Engineer: The target is a DUF669 domain-containing protein: MRVISQDGTMDVPYDYFSLSIASGKYEDVEVAFIYCHNLSSPNGTKLAKYSSREKALKVMELLRETYIGMPIVMQNVDVSEDVAKEFERLNKCGFVVRAENQPSKVDFINNAIFQFPADDEVEV

The starting antibody Fv, numbered sequentially along each chain, is: VH: QVQLVQSGAEVKKPGSSVKVSCKASGGNEVSVTTSWVRQAPGQGLEWMGRIITFAGRTNYAQKFQGRVTITADESTSTAYMELSSLRSEDTAVYYCASLFNFGSYNSDYLEIWGQGTMVTVSS VL: DIQMTQSPSSLSASVGDRVTITCRASQGISSYLAWYQQKPGKAPKLLIYDASSLQTGVPSRFSGSGSGTDFTFTISSLQPEDIATYYCQQYNSKPYTFGGGTKVEIK

The two are predicted to dock like this:
Amino acid sequence: MRVISQDGTMDVPYDYFSLSIASGKYEDVEVAFIYCHNLSSPNGTKLAKYSSREKALKVMELLRETYIGMPIVMQNVDVSEDVAKEFERLNKCGFVVRAENQPSKVDFINNAIFQFPADDEVEV
Amino acid sequence: QVQLVQSGAEVKKPGSSVKVSCKASGGNEVSVTTSWVRQAPGQGLEWMGRIITFAGRTNYAQKFQGRVTITADESTSTAYMELSSLRSEDTAVYYCASLFNFGSYNSDYLEIWGQGTMVTVSS
Amino acid sequence: DIQMTQSPSSLSASVGDRVTITCRASQGISSYLAWYQQKPGKAPKLLIYDASSLQTGVPSRFSGSGSGTDFTFTISSLQPEDIATYYCQQYNSKPYTFGGGTKVEIK
């Protein structure tokens, strides 16, 4: 999965980086940042800024939900009409492929892209 | 170590405006506040105002209210101070100073200072 | 506005002397007071924040004390490199205000 920073200037491979939240308050103003880290850059790079820790936590939850929604390729697998409709409805189920003289299989394609949303797009 | 690097000296005519920049470099720390302080030749220090950089909230000394504008651009780690309607008594060195200690602190002391920018207002 | 009265305005002392500078606020400022050092032609440098906390990298001969209205800054053993003007500043109430400064010279 590729993760795109809030301002669109960074594109990082999710599997190579740890993400963390750094948050705090000054006077009556709260801010939260999301950083990405690896062993060669332990201080991290800022991916996003939010007006609260709660918003940053919500965004991390949305990120994890995107990772679970991988496209699925089903080769030579019969599905019921109800299951086929559900795949189509979710717009995330991938493809059903018919290939002659090939075994039945199910493949997962991890092509998901997650764009960190703007602060005002996040509801908590 | 974080450093604050200010724009170069300026010579201005009365009635004009000046905009001084203050760029944070050399670290990954996010500034909490950036303040502007001036010092006329042979005089003490005078606080002009500040910005809470991540919120854009400003406070100005009443003496400068209506003439000073402090802004910040987080994408470039740069703060700006613009002083309008310049007079000869505005001739001073203008310093930026920032607080980088983040968390539950409510203190607004001037942790790191820029090198200063001389602004001369003369006919 | 909170006025900061700093004393003395100047002093002369020998290397190794204990130097004491005072700062008085016209109103209570809790412990929201800092001390800065400014050498000629240079930007100020933070020495002490929150009345008594020593900034990272500042020599331990510098110290601060006080709360409320009366504050003291001390150099326990004056060194030649301590020739400077010292300023207090309150940050309890806006506008933040500085003391008039104390010029420290070697005798």

Analyst: The structures, and every verdict on whether binding rises, falls or holds, are computed rather than measured.

Engineer: Heavy-chain Asn28, in CDR-H1, grazes target Tyr35, Asn43 and Gly44. What does Asn28Ile do to affinity?

Analyst: It leaves predicted affinity about the same, so the starting design remains the parent. Isoleucine packs against target Asn43 and Gly44, but a nonpolar group seems to earn little on that polar loop.

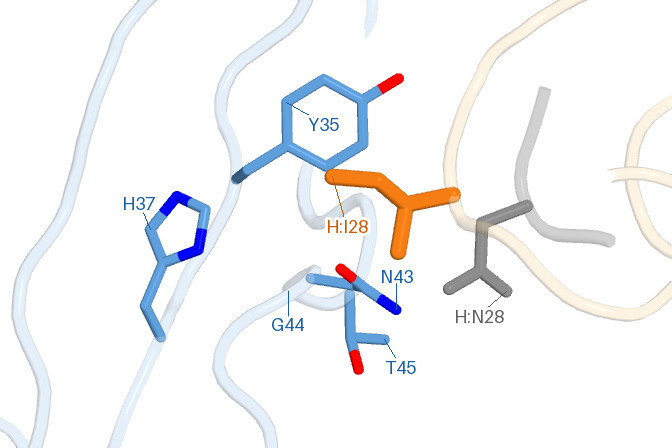
Heavy-chain Asn28Ile near target Tyr35, Asn43 and Gly44, with the old side chain gray, the new one orange and target residues blue. These views use one predicted model apiece and draw its polar contacts as dashes; the text counts only contacts that most of the models share.

Engineer: Should heavy-chain Asn28Ile plus Glu29Leu be considered a gain-of-binding variant? Glu29 has no stable contact.

Analyst: No, it is predicted to be neutral, and the parent stays. Ile28 now rests on target Tyr35 and Gly44, while Leu29 finds no partner to reward its hydrophobicity.

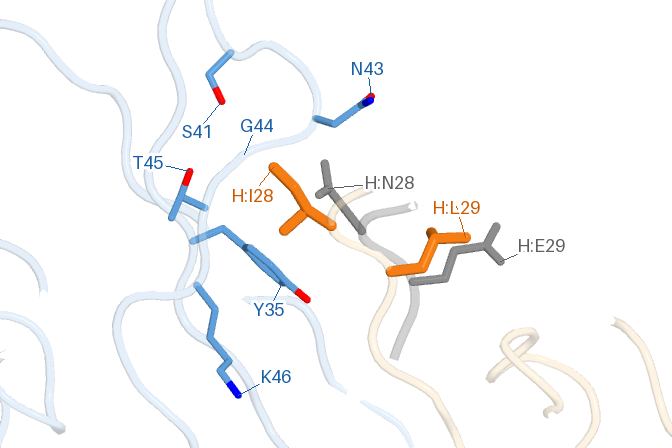
Heavy-chain Asn28Ile and Glu29Leu near target Tyr35, Asn43 and Gly44.

Engineer: In CDR-H3, heavy-chain Ser107 hydrogen-bonds through its backbone to target Tyr26. Would swapping the parent for Ser107Asp improve our hit?

Analyst: No, the prediction is a lateral change, so we keep serine. Aspartate makes the same bond, probably because a backbone contact depends little on the side chain.

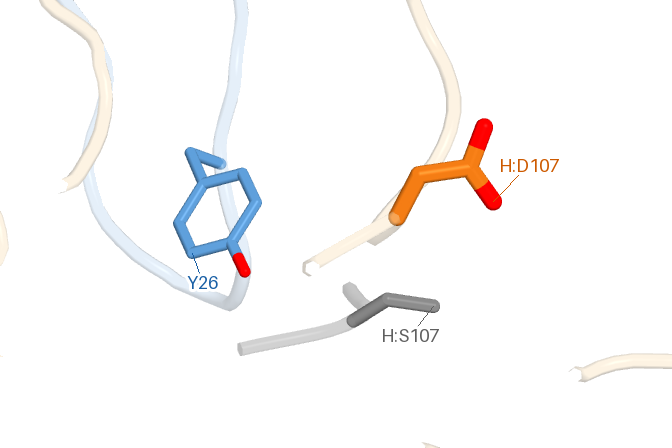
Heavy-chain Ser107Asp beside target Tyr26.

Engineer: Imagine the parent with only heavy-chain Gly26Tyr and Asp108Glu. Gly26 has no steady contact, and Asp108 lies against target Tyr26. How would affinity compare?

Analyst: Predicted affinity is lower, and neither is kept. No reliable bound structure emerges. The longer glutamate might fit poorly beside the target's ring, but the two effects cannot be separated.

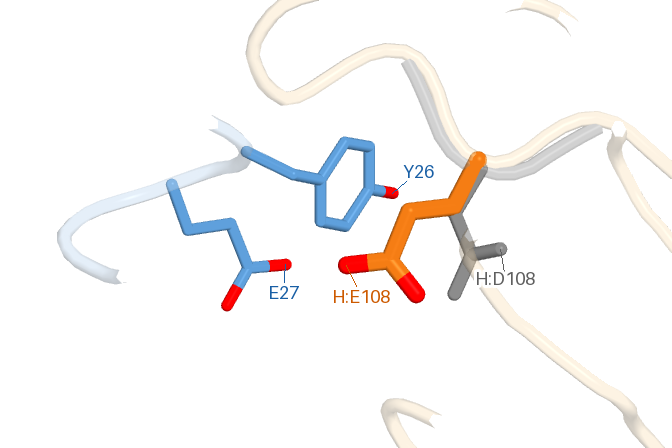
Heavy-chain Asp108Glu, overlaid on the parent's pose, near target Tyr26 and Glu27.

Engineer: Heavy-chain Phe54, in CDR-H2, packs against target Val29 and Val31, and its backbone bonds to target Lys49. Heavy-chain Tyr105 has no lasting contact. Following Phe54Tyr and Tyr105Asn, how does binding compare?

Analyst: It is predicted to bind better and becomes the parent. Tyr54 keeps those contacts and adds hydrogen bonds to the backbone of target Tyr26 and Val29. Heavy-chain Arg57 trades a salt bridge with target Asp28 for a bond to the backbone of target Glu27, and the heavy-chain Ser107 bond drops out. The added hydroxyl is a plausible cause, though Asn105 could contribute without touching the target.

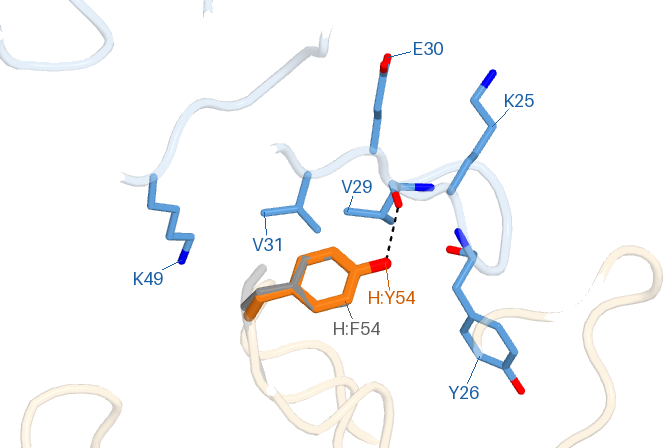
Heavy-chain Phe54Tyr among target Tyr26, Val29, Val31 and Lys49.

Engineer: Heavy-chain Val30 sits against target Phe33. What does Val30Phe do to affinity?

Analyst: Computed affinity hardly moves, so valine stays. Phenylalanine meets the same target ring, suggesting that a small hydrophobic side chain already suffices.

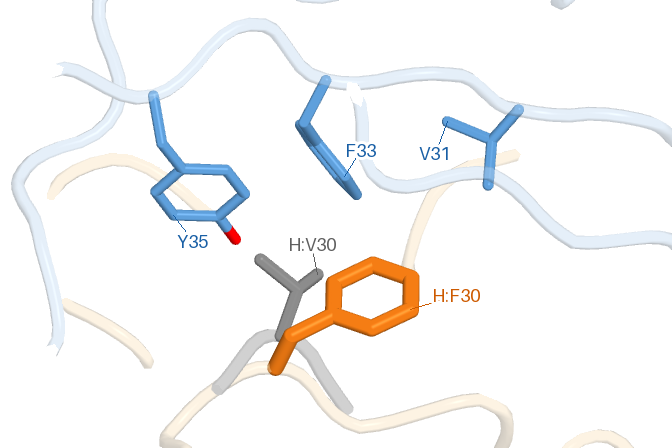
Heavy-chain Val30Phe near target Val31, Phe33 and Tyr35.

Engineer: Heavy-chain Arg50 forms a salt bridge with target Glu27. Does Arg50Ile count as a gain-of-binding variant?

Analyst: No, it loses predicted binding and is dropped. The complex cannot be modelled with confidence. Isoleucine has no charge to offer the carboxylate, so this lone substitution suggests that the salt bridge matters.

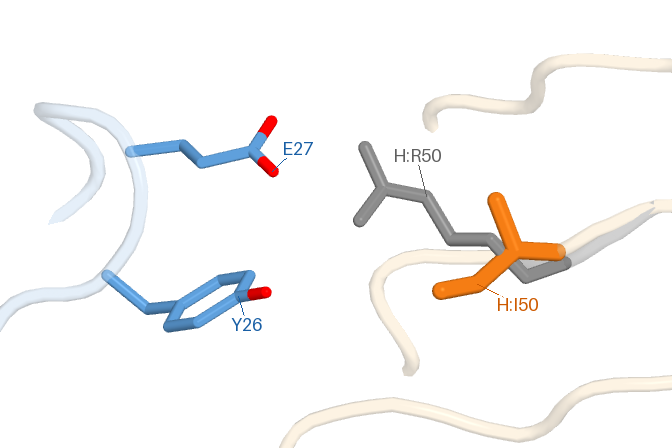
Heavy-chain Arg50Ile, overlaid on the parent's pose, near target Tyr26 and Glu27.

Engineer: Heavy-chain Tyr54 contacts target Tyr26, Val29, Val31 and Lys49, while heavy-chain Arg57 bonds to the backbone of target Glu27. Would moving to Tyr54Lys with Arg57Ser improve our hit?

Analyst: No, it is a large predicted setback, and the parent stands. The binding geometry becomes uncertain. Lysine probably replaces a flat ring poorly against the valines, and serine lacks arginine's reach, so either could be responsible.

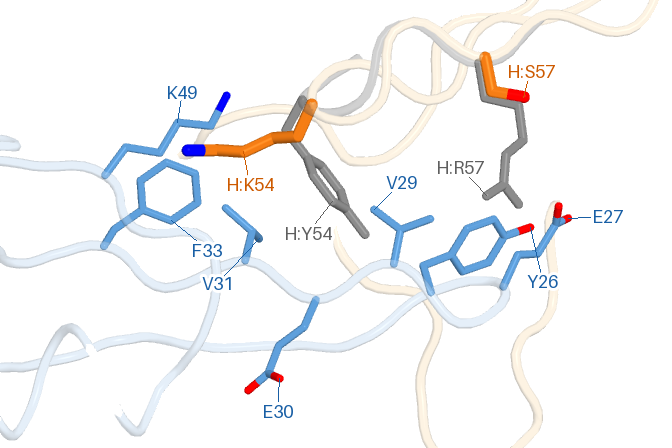
Heavy-chain Tyr54Lys and Arg57Ser, overlaid on the parent's pose, near target Glu27, Val29, Val31 and Lys49.

Engineer: Suppose the only differences are heavy-chain Ile52Leu and Tyr54Arg. Ile52 packs against target Tyr26 and Glu27, and Tyr54 covers the target valines. How would affinity compare?

Analyst: Predicted affinity is far lower, so both are discarded. There is no trustworthy pose to inspect. Arginine would bring charge to a nonpolar patch near target Lys49, and leucine's different branching may also disturb the fit.

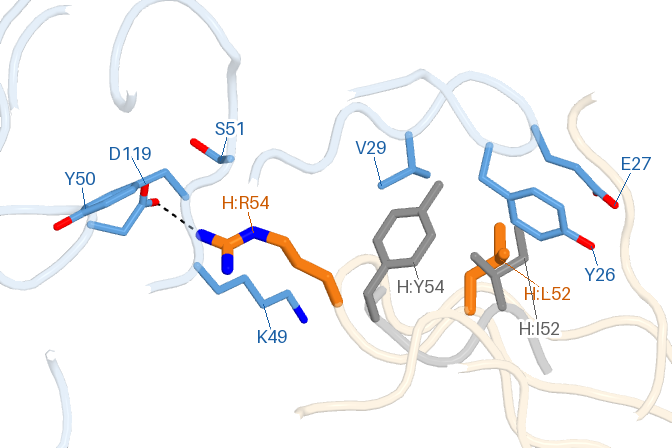
Heavy-chain Tyr54Arg and Ile52Leu with target Tyr26, Glu27, Val29 and Lys49.

Engineer: Heavy-chain Leu99 just brushes target Tyr26, and light-chain Lys94, in CDR-L3, forms a salt bridge with target Glu27. After Leu99Glu and Lys94Arg, how does binding compare?

Analyst: It binds worse in the prediction, and we keep neither. Arg94 preserves the salt bridge, but Glu99 makes no steady contact, and heavy-chain Phe102 and Asn106 lose their hold on target Tyr26. The new acid may unsettle CDR-H3, although the light-chain substitution cannot be cleared.

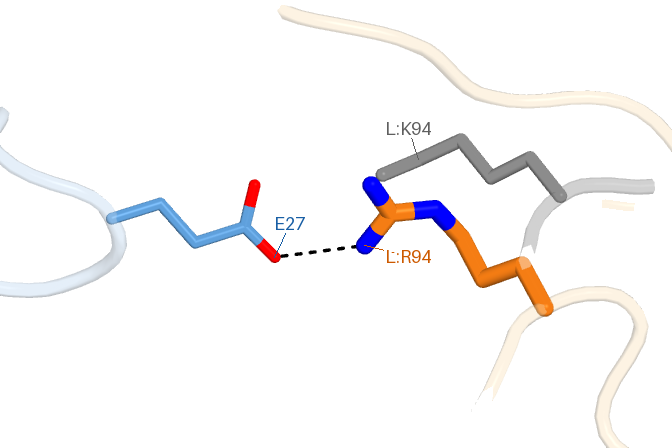
Light-chain Lys94Arg beside target Glu27.

Engineer: Heavy-chain Gly26 still has no stable partner. What does Gly26Tyr alone do to affinity?

Analyst: It raises predicted affinity, giving a new parent. The tyrosine packs against target Asn43, probably helping by extending the interface. Heavy-chain Val30 also reaches target Ala22, heavy-chain Tyr54 reaches target Phe33, and heavy-chain Arg57 forms a salt bridge with target Glu27, while some other packing is lost. The earlier loss with this substitution may therefore reflect Asp108Glu, though the parent differed too.

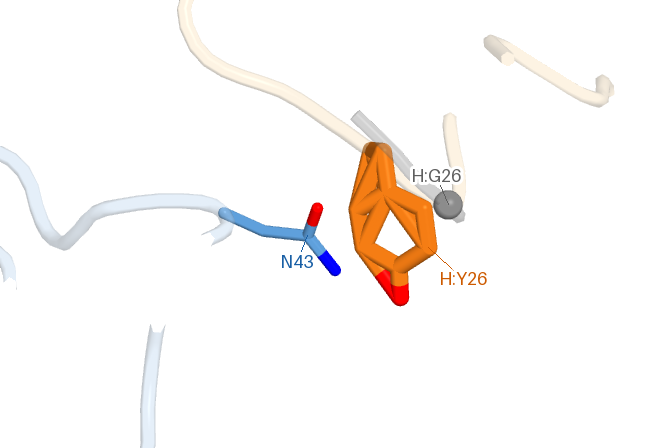
Heavy-chain Gly26Tyr beside target Asn43, with the old binder overlaid on the new pose.

Engineer: Heavy-chain Tyr26 now rests on target Asn43, and heavy-chain Leu99 skims target Tyr26. Is Tyr26Phe with Leu99Ile a gain-of-binding variant?

Analyst: No, modelled binding falls, and the parent is retained. Both new residues keep the old contacts, so the local picture explains little. Elsewhere, heavy-chain Arg57 loses its salt bridge and heavy-chain Phe102 leaves target Tyr26, while heavy-chain Asp108 engages it. Either the missing hydroxyl or the altered branching could be behind this.

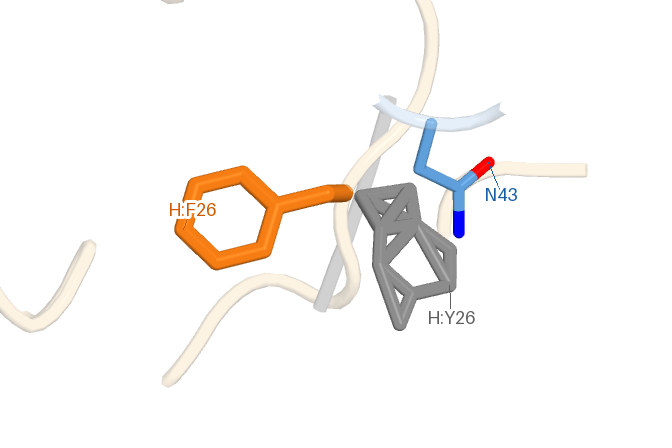
Heavy-chain Tyr26Phe beside target Asn43.

Engineer: In this parent, heavy-chain Asn28 bonds to the backbone of target Gly44, and heavy-chain Val32 packs against target Tyr26. Would switching to Asn28Thr with Val32Tyr improve our hit?

Analyst: No, the computed setback is large, and neither goes forward. Thr28 has no steady contact. Tyr32 still meets target Tyr26, but heavy-chain Tyr54 loses its bond to that residue's backbone and its packing on target Phe33. The bulkier ring may displace its neighbours, though that effect is not isolated.

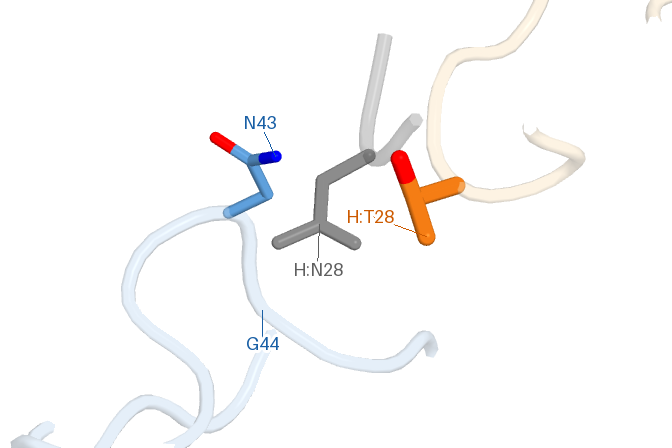
Heavy-chain Asn28Thr near target Asn43 and Gly44, with the old binder overlaid on the new pose.

Engineer: Picture the parent with just heavy-chain Tyr54Phe and Asn101Asp. Tyr54 bonds to the target backbone and covers target Val29, Val31 and Phe33, while Asn101 has no stable contact. Where would affinity stand?

Analyst: It is predicted to be much lower, so the parent holds. Phe54 still packs on the valines but loses target Phe33 and the bonds to the backbone of target Tyr26 and Val29. That fits a useful role for the hydroxyl, although Asp101, which also lacks a partner, adds a charge that could hurt.

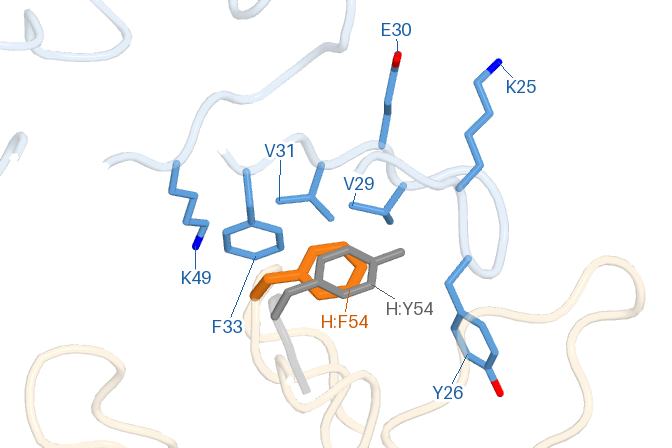
Heavy-chain Tyr54Phe among target Tyr26, Val29, Val31 and Phe33.

Engineer: Heavy-chain Asn28 retains its bond to target Gly44, and heavy-chain Ser31 has no lasting contact. Following Asn28Ile and Ser31Gln, how does binding compare?

Analyst: It is expected to bind better and takes over as parent. Ile28 packs against target Tyr35 and His37, rings that suit a nonpolar side chain. Heavy-chain Tyr26 gains a hydrogen bond to target Lys46, and the backbone of heavy-chain Glu29 gains one to target Tyr35. Gln31 has no steady contact. Since Asn28Ile was neutral earlier, the gain may depend on Gln31 or on the substitutions adopted since.

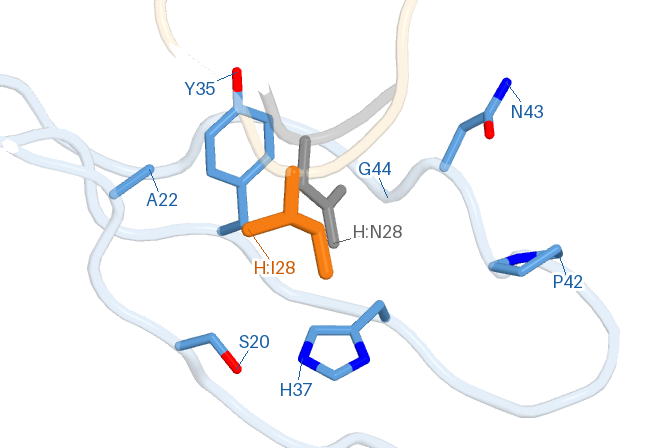
Heavy-chain Asn28Ile near target Tyr35, His37 and Gly44.

Engineer: Heavy-chain Ile52 lies against target Tyr26 and Glu27, and heavy-chain Tyr54 keeps its backbone partners and hydrophobic patch. What do Ile52Thr and Tyr54Asp do to affinity?

Analyst: They sharply reduce predicted affinity and are set aside. No dependable pose is found. Both residues are smaller and more polar, so together they probably strip away much of the nonpolar packing.

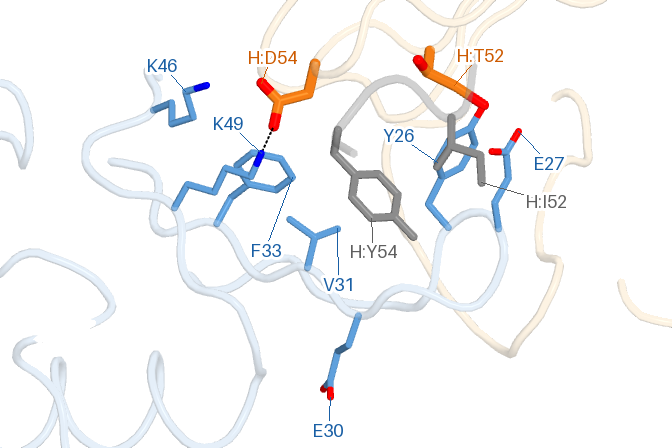
Heavy-chain Tyr54Asp and Ile52Thr with target Tyr26, Glu27, Val31 and Phe33.

Engineer: Heavy-chain Phe102 lies along target Ser23, Gly24, Lys25 and Tyr26. Should Phe102Asp be considered a gain-of-binding variant?

Analyst: No, predicted binding weakens, so phenylalanine stays. Aspartate makes only a backbone-to-backbone hydrogen bond with target Lys25, and heavy-chain Asn106 and Ser107 lose their bonds to target Tyr26. This strand appears to favor a broad ring over a small acid, despite its lysine.

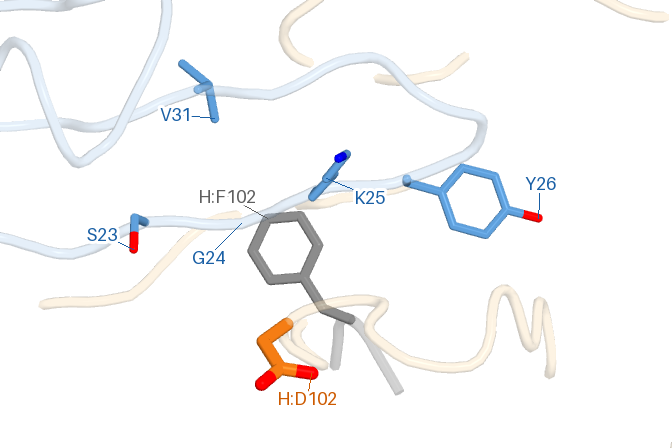
Heavy-chain Phe102Asp near target Ser23, Gly24, Lys25 and Tyr26.

Engineer: Which design comes out best overall?

Analyst: The one carrying heavy-chain Gly26Tyr, Asn28Ile, Ser31Gln, Phe54Tyr and Tyr105Asn. It is predicted to bind far better than the start, with a confidently modelled interface.

Its sequence is: VH: QVQLVQSGAEVKKPGSSVKVSCKASYGIEVQVTTSWVRQAPGQGLEWMGRIITYAGRTNYAQKFQGRVTITADESTSTAYMELSSLRSEDTAVYYCASLFNFGSNNSDYLEIWGQGTMVTVSS VL: DIQMTQSPSSLSASVGDRVTITCRASQGISSYLAWYQQKPGKAPKLLIYDASSLQTGVPSRFSGSGSGTDFTFTISSLQPEDIATYYCQQYNSKPYTFGGGTKVEIK

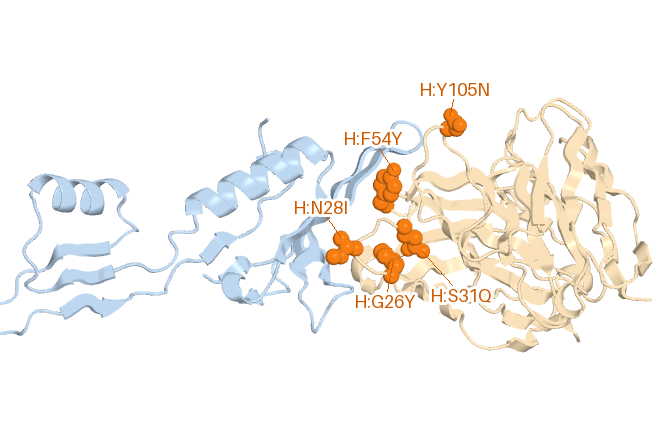
The whole final complex, with the target pale blue, the binder pale orange and side chains that differ from the start as orange spheres.

Engineer: What does this target want from a binder?

Analyst: The predictions favor enclosing target Tyr26 with heavy-chain Val32, Thr33, Ile52 and Phe102, supported by backbone hydrogen bonds from heavy-chain Asn106 and Ser107. Target Glu27 favors a positive partner, notably heavy-chain Arg50. At heavy-chain position 54 they favor tyrosine, whose ring covers target Val29, Val31 and Phe33 while its hydroxyl reaches the backbone. Heavy-chain framework Glu74 pairs with target Lys49 nearby.

In CDR-H1, they favor tyrosine at 26, toward target Asn43 and Lys46, and in the final context isoleucine at 28, against target Tyr35 and His37. Extra bulk at heavy-chain 30 or an acid at 107 brings no predicted benefit.

Single substitutions argue against replacing heavy-chain Arg50 with an aliphatic residue or Phe102 with an acid. Paired substitutions, where blame is less certain, argue against charge at heavy-chain 54, a large ring at 32 and new acids at 99 or 101.